Scientist: The starting design is a nanobody with this sequence: EVQLQASGGGFVQPGGSLRLSCAASGYSVDFVSVGWFRQAPGKEREFVSAILAFTDDDTYYADSVKGRFTISRDNSKNTVYLQMNSLRAEDTATYYCAPVRIRGGRVTPSSYDYWGQGTQVTVSS

Its target is an archaeal Roadblock/LAMTOR2 domain-containing protein: MTLVEMVRALRDATKAEAAAVINRDGAVVAADLPPSVSQETFSIMCAAILGAGMTASTELRHAAPHRVVLESEDATVLILEVGRRAMLVLVVPPERHSAELDAIVARFVQAAARELD

Predicted starting complex, target first:
């Protein structure tokens, strides 16, 4: 089973609008995105968001975040570390961000980290 | 090579029960949404039931089998089951399992050219 197939299964299970695994340099490893989304632009911006969050936390003398959450009126964007050098990006309606969704995401992250170096 | 293998078919009387198995090899069945499909001679292949990846109880059924069939996943045996109760002659078919996509309540096969041999279910007195 490929990482692309796992990402597609995750998007279906979470009923997400978008799901992707991205390296910290912004390169896409696997994605299932709406056709209207520029894959390159989206991945670079998500990597920049995680990097900024890490820098801000370190400046405050806190540990780097394990995840960044963007909350807007109509969407929640989750950006989470996968292994050492990748991240999961998941976009869901705000009402779907629950403990159950977090558990699904945790199972995915563990499996995906094993597929990556 | 086929990574999902259907088995457990057989001959059964109307009103009887049968349990089909869809065994995964080479990967965990927890990470794949699995669907059951069936095809009777001279008919098109039709959807029967599906279960979502990563969840224990997100299941889908065709109207013709709802209330009679139950799909489940057993991660310890790396297998998806289809429990078929109250079988009828019209349930006679070759049953196949395959990976699926599930979007907006619609179940579609993940683009495979080969479905495997399937498992025959025959319901007759």
């Amino acid at each position: 089973m490929t990482l692309v197939e796992m990402v597609r299964a995750l998007r279906d299970a979470t009923k997400a609008e978008a799901a992707a695994v991205i390296n910290r340099d912004g390169a896409v490893v696997a994605a299932d995105l709406p056709p209207s989304v520029s894959q390159e632009t989206f991945s670079i911006m998500c990597a920049a968001i995680l990097g900024a969050g890490m820098t801000a936390s370190t400046e405050l003398r806190h540990a780097a975040p394990h995840r960044v959450v963007l909350e807007s009126e109509d969407a929640t964007v989750l950006i989470l570390e996968v292994g050492r050098r990748a991240m999961l990006v998941l976009v869901v309606p705000p009402e779907r961000h629950s403990a159950e969704l977090d558990a699904i995401v945790a199972r995915f992250v563990q499996a995906a980290a094993r597929e990556l170096d | 090579e086929v990574q999902l293998q259907a088995s457990g078919g057989g001959f059964v009387q109307p009103g009887g029960s049968l349990r089909l198995s869809c065994a995964a090899s080479g990967y965990s069945v927890d990470f794949v949404s699995v669907g059951w499909f069936r095809q009777a001679p001279g008919k098109e292949r039709e959807f029967v039931s599906a279960i979502l990846a990563f969840t224990d109880d997100d299941t889908y059924y065709a109207d013709s089998v709802k209330g009679r069939f139950t799909i489940s996943r057993d991660n310890s045996k790396n297998t998806v089951y289809l429990q078929m109760n109250s079988l009828r002659a019209e349930d006679t078919a070759t049953y196949y399992c395959a990976p699926v996509r599930i979007r907006g309540g619609r179940v579609t096969p993940s683009s495979y050219d080969y479905w495997g041999q399937g498992t025959q279910v025959t319901v007759s007195s």

How does it sit?

Colleague: All structures and binding effects here are computed, not measured. Numbering sequentially along each chain, the binder's CDR2 residue Phe54 lies against the target's helical Ala9, Leu10, Ala13, Ile104, Arg107 and Phe108, while Leu52 covers Asp12 and Ala13. In CDR1, Tyr27 and Val32 meet target Met1, and Asp30 pairs with Arg107. CDR3's Arg101 and Arg103 form salt bridges to target Asp12.

Scientist: Is a candidate with Val32Tyr, Leu52Asn, Thr55Gly and Arg101Asp predicted to bind more strongly?

Colleague: No, far more weakly, with no reliable pose. Arg101 bridges target Asp12 and Asp32, so an aspartate there probably meets repulsion, though the other substitutions may share the blame.

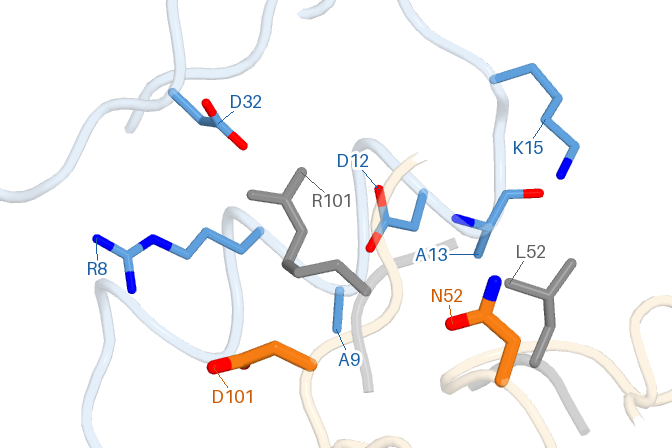
Leu52Asn and Arg101Asp near target Asp12, Ala13 and Asp32, with old side chains gray, new ones orange and target residues blue. These views use one predicted model apiece and draw its polar contacts as dashes; only those that persist from model to model count as bonds in the text.

Scientist: Do Tyr27Arg, Asp30Glu, Ile102Leu and Tyr112Glu tighten predicted binding over the parent sequence?

Colleague: No, it is about as tight. Glu30 keeps the salt bridge to target Arg107, and Leu102 the backbone hydrogen bond to Asp12. Arg27 trades Met1 for Thr2 and Met6, while binder Leu52 loses its packing. Gains and losses may cancel, and the starting design stays.

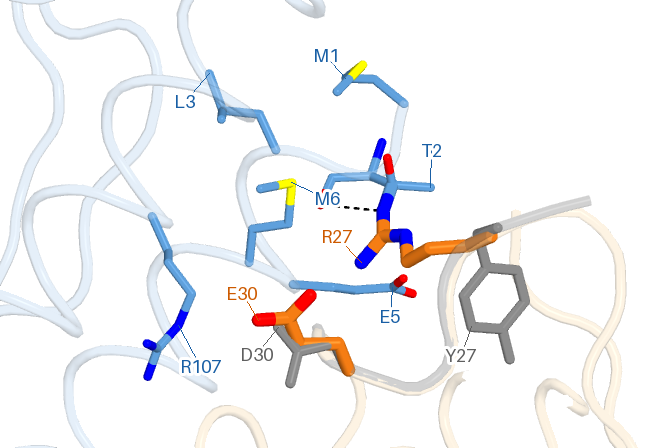
Tyr27Arg and Asp30Glu near target Met1, Thr2, Met6 and Arg107.

Scientist: With Val29Ile, Asp57Thr, Asp58Val and Ile102Val, is the predicted binder stronger or weaker?

Colleague: Stronger, and it becomes the parent sequence. Thr57 gains a hydrogen bond to target Glu100, while Val58 gives up a salt bridge to Lys15 and only grazes the surface. Val102 keeps the backbone bond, and Ile29 makes no lasting contact. Removing negative charge near Glu100 plausibly helps, but no substitution is isolated.

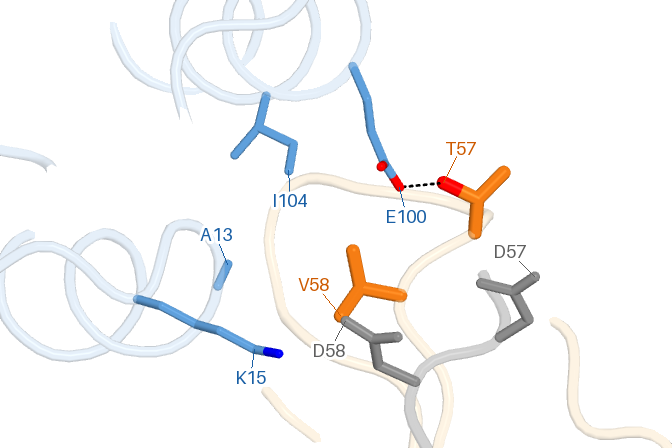
Asp58Val and Asp57Thr near target Ala13, Lys15, Glu100 and Ile104.

Scientist: Does Leu52Trp leave predicted binding unchanged?

Colleague: No, it falls sharply. Tryptophan touches target Ala13 as leucine does, and new contacts even appear elsewhere, so the contacts don't explain the loss. Perhaps the large ring fits poorly against this helix. Leu52 stays.

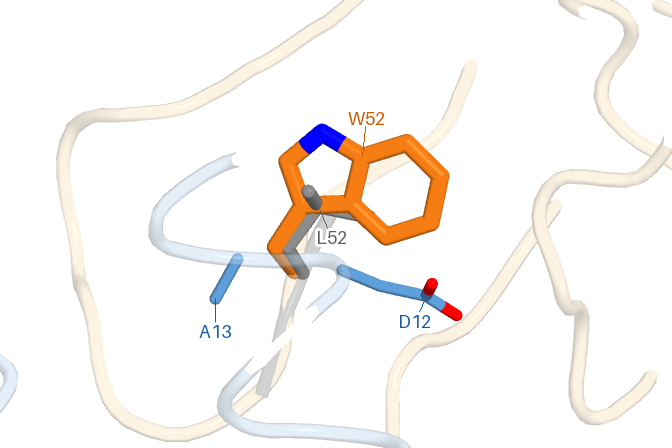
Leu52Trp beside target Asp12 and Ala13.

Scientist: Is the Phe31Asp candidate expected to bind more strongly?

Colleague: Yes, and it is carried forward. Phe31 touches target Met1, Met6 and Ala111, whereas aspartate keeps only Met6. Binder Phe54 regains Ile104, a contact missing in the parent sequence. A smaller neighbor may let that ring settle better.

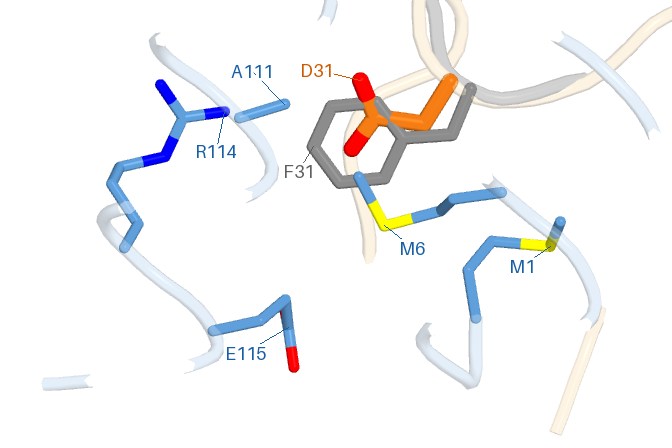
Phe31Asp near target Met1, Met6, Ala111 and Arg114.

Scientist: Do Thr108Val and Asp113Gly make the modelled binding tighter?

Colleague: Yes, tighter, and both join the parent sequence. Neither CDR3 position holds a steady contact before or after, but binder Tyr112 now rests against target Met1 and Glu5. The benefit is probably indirect, through the loop's shape.

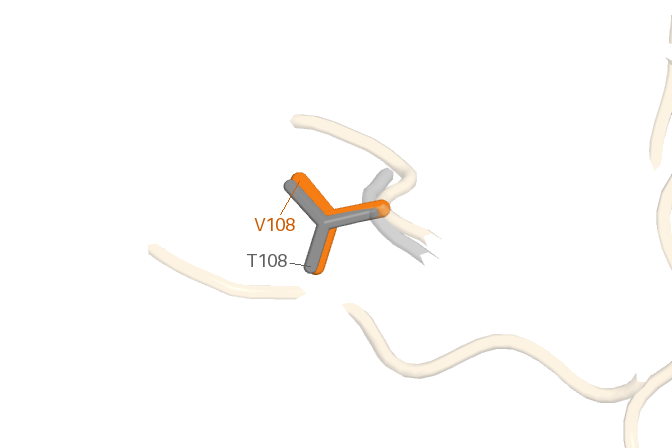
Thr108Val, with no target residue close enough to be drawn.

Scientist: Which is predicted for Asp30Leu, Val32Thr, Asp56Thr and Tyr112Glu together, a stronger binder or a weaker one?

Colleague: A much weaker one, with no dependable placement. In the parent sequence, both Asp30 and Asp56 now pair with target Arg107, and neutral replacements cannot form those salt bridges. Val32 and Tyr112 also cover Met1. Tyr112Glu appeared harmless in the earlier combination, but the tyrosine had no steady contact then.

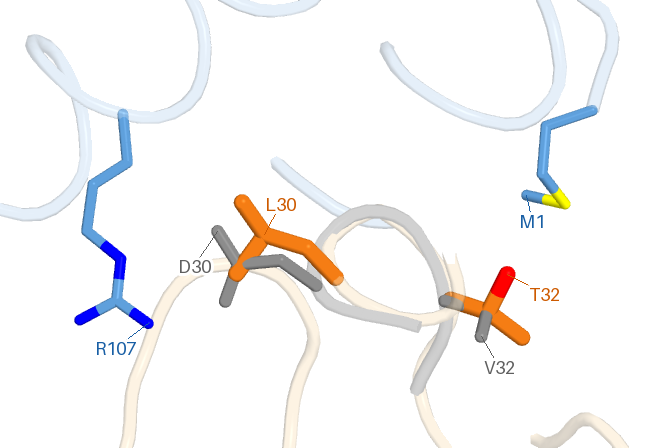
Asp30Leu and Val32Thr laid onto the parent sequence's pose, near target Met1 and Arg107.

Scientist: Is computed binding unchanged by Leu52Gln with Arg101Tyr?

Colleague: No, it drops steeply. Gln52 keeps target Ala13 and hydrogen-bonds to Asp12's backbone, but Tyr101 only brushes Asp12, losing arginine's salt bridges to Asp12 and Asp32. Binder Arg103 picks up a bridge to Asp12, apparently without compensating. Either substitution could be costly, and neither is kept.

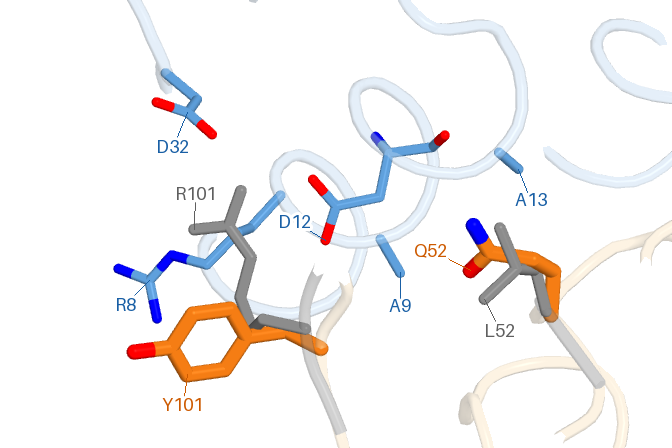
Arg101Tyr and Leu52Gln near target Arg8, Asp12, Ala13 and Asp32.

Scientist: Is a candidate carrying Asp31Asn, Phe54Asp, Val58Pro and Arg101Gly predicted to bind more strongly?

Colleague: No, far more weakly, and its position is uncertain. Aspartate puts a charge where Phe54 meets the target's hydrophobic Met6, Leu10 and Phe108, and glycine removes Arg101's salt bridges. Those seem likelier causes than the changes at lightly engaged positions 31 and 58.

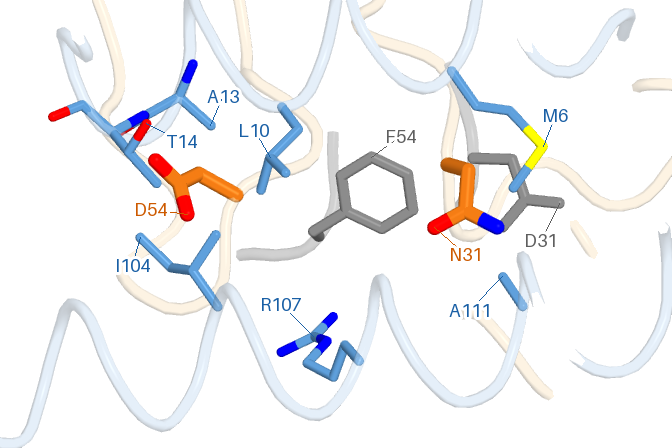
Phe54Asp and Asp31Asn laid onto the parent sequence's pose, near target Met6, Leu10, Ile104 and Arg107.

Scientist: Would Asp30Trp, Asp31Trp, Phe54Asn and Asp56Tyr be expected to bind more tightly than the parent sequence?

Colleague: No, far less tightly, and no convincing pose emerges. The acidic partners of target Arg107 vanish, bulk returns to position 31, and small, polar asparagine replaces the central ring. Aromatics added nearby do not appear to make up for that.

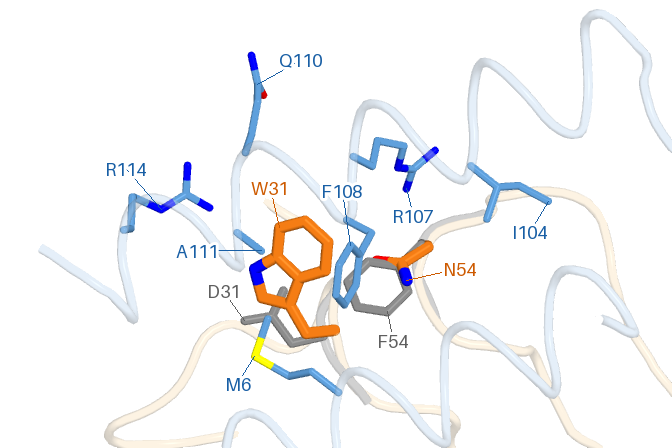
Phe54Asn and Asp31Trp laid onto the parent sequence's pose, near target Met6, Arg107, Phe108 and Ala111.

Scientist: Do Tyr27Leu and Ser33Ala give a stronger or a weaker predicted binder?

Colleague: A far weaker one. Tyr27 and Ser33 only skim target Met1 and Ala9, and their replacements make no steady contact. Elsewhere, Asp31 loses target Met6, Phe54 its backbone hydrogen bond to Arg107, and Arg101 its bridge to Asp32. The originals may help position the loops, although arginine at 27 was tolerated in an earlier combination.

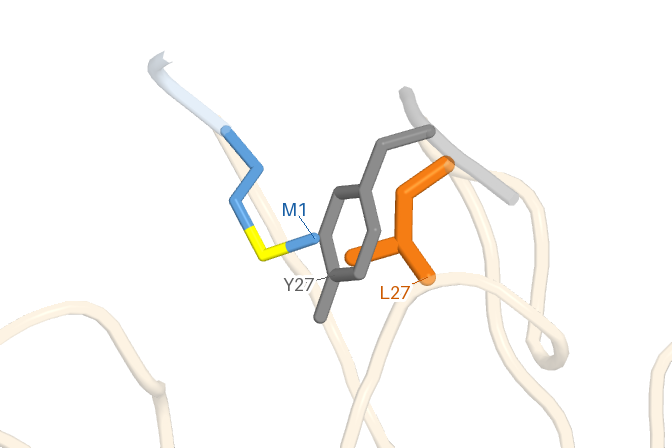
Tyr27Leu beside target Met1.

Scientist: Do Ala53Leu, Phe54Ala, Val100Thr and Tyr112Met leave modelled binding where it is?

Colleague: No, it goes down greatly, leaving no trustworthy pose. Alanine cannot span the surface Phe54 covers, and Leu53 may crowd target Ala9 and Ala13. Val100's light touch on Asp12 and Tyr112's contacts are also at stake, so the ring's loss is only the leading suspect.

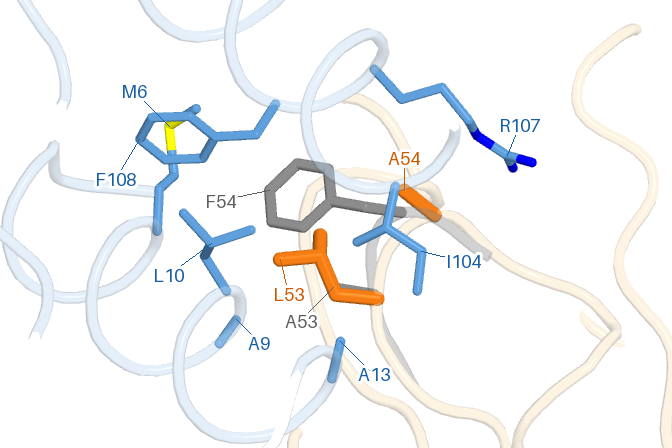
Phe54Ala and Ala53Leu laid onto the parent sequence's pose, near target Ala9, Leu10, Ala13 and Phe108.

Scientist: Is the candidate with Leu52Pro and Asp56Asn predicted to bind more strongly?

Colleague: No, much more weakly. Pro52 retains target Ala13 but loses Asp12, and may strain CDR2's backbone. Asn56 offers Arg107 a neutral hydrogen bond in place of a salt bridge. Either change could matter.

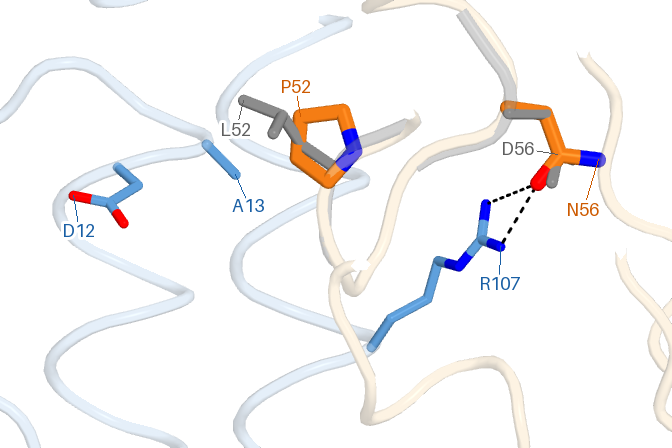
Leu52Pro and Asp56Asn near target Asp12, Ala13 and Arg107.

Scientist: Does Asp56Asn with Thr57Asp bind more tightly in the predictions?

Colleague: No, much less tightly, without a settled pose. The pair moves a negative charge from beside target Arg107, which attracts it, to where Thr57 bonds with Glu100, which probably repels it. The parent sequence stands.

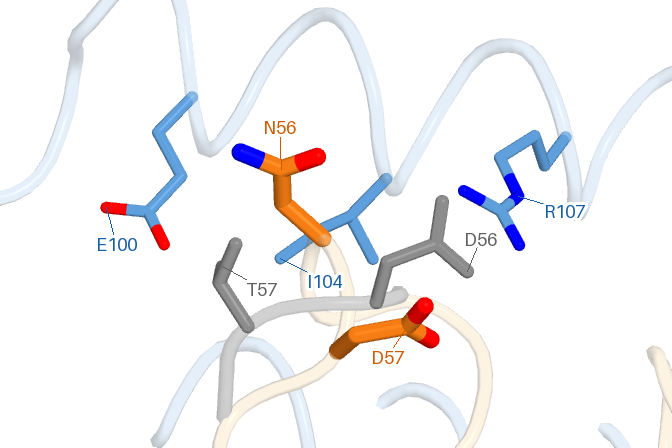
Thr57Asp and Asp56Asn laid onto the parent sequence's pose, near target Glu100, Ile104 and Arg107.

Scientist: Is Val102Pro predicted to be a stronger binder or a weaker one?

Colleague: A weaker one. Proline still touches target Asp12, but the backbone hydrogen bond disappears, as does Leu52's contact with that residue. Isoleucine, leucine and valine all have a backbone NH to donate, and proline's lack of one likely explains the drop.

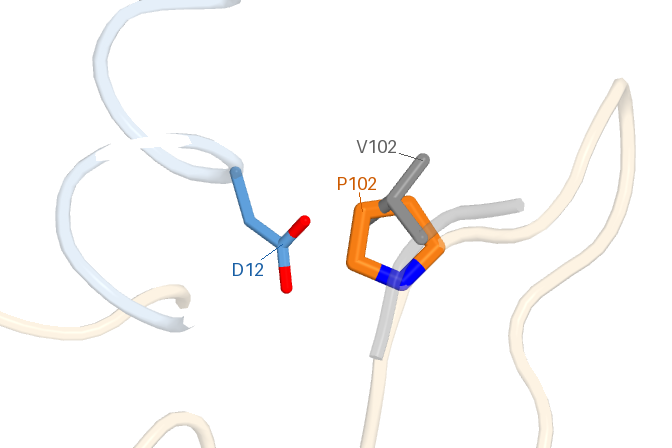
Val102Pro beside target Asp12.

Scientist: Which design comes out best overall?

Colleague: The one carrying Val29Ile, Phe31Asp, Asp57Thr, Asp58Val, Ile102Val, Thr108Val and Asp113Gly, which is predicted to bind far better than the start, with a confidently modelled interface: EVQLQASGGGFVQPGGSLRLSCAASGYSIDDVSVGWFRQAPGKEREFVSAILAFTDTVTYYADSVKGRFTISRDNSKNTVYLQMNSLRAEDTATYYCAPVRVRGGRVVPSSYGYWGQGTQVTVSS

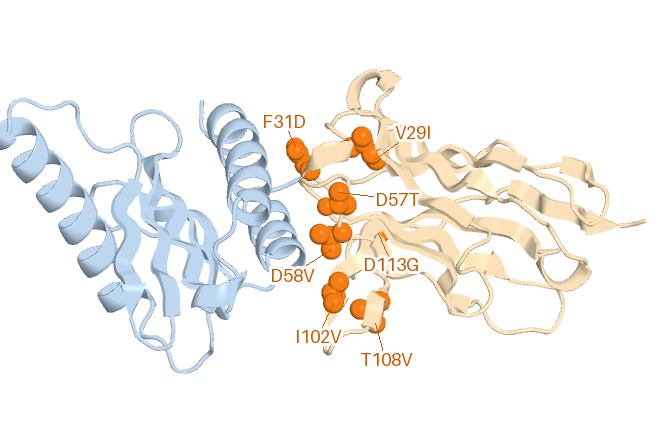
The whole final complex, with the target pale blue, the binder pale orange and side chains that differ from the start as orange spheres.

Scientist: So what does this target want from a binder?

Colleague: The predictions favor phenylalanine at binder position 54 against the target's Met6, Ala9, Leu10 and Phe108, and leucine at 52 over Asp12 and Ala13. Around that core they favor acids at 30 and 56 for target Arg107, threonine at 57 for Glu100, and arginine at 101 for Asp12 and Asp32. Position 102 suits an aliphatic residue with a free backbone NH, aspartate beats phenylalanine at 31, and Val32 and Tyr112 cover target Met1.

The clearest things to avoid, each isolated by a single substitution, are tryptophan at 52 and proline at 102. On evidence from combined substitutions, the predictions also disfavor a small or polar residue at 54, losing the charges at 30, 56 or 101, an acid at 57, and replacing Tyr27 and Ser33 together.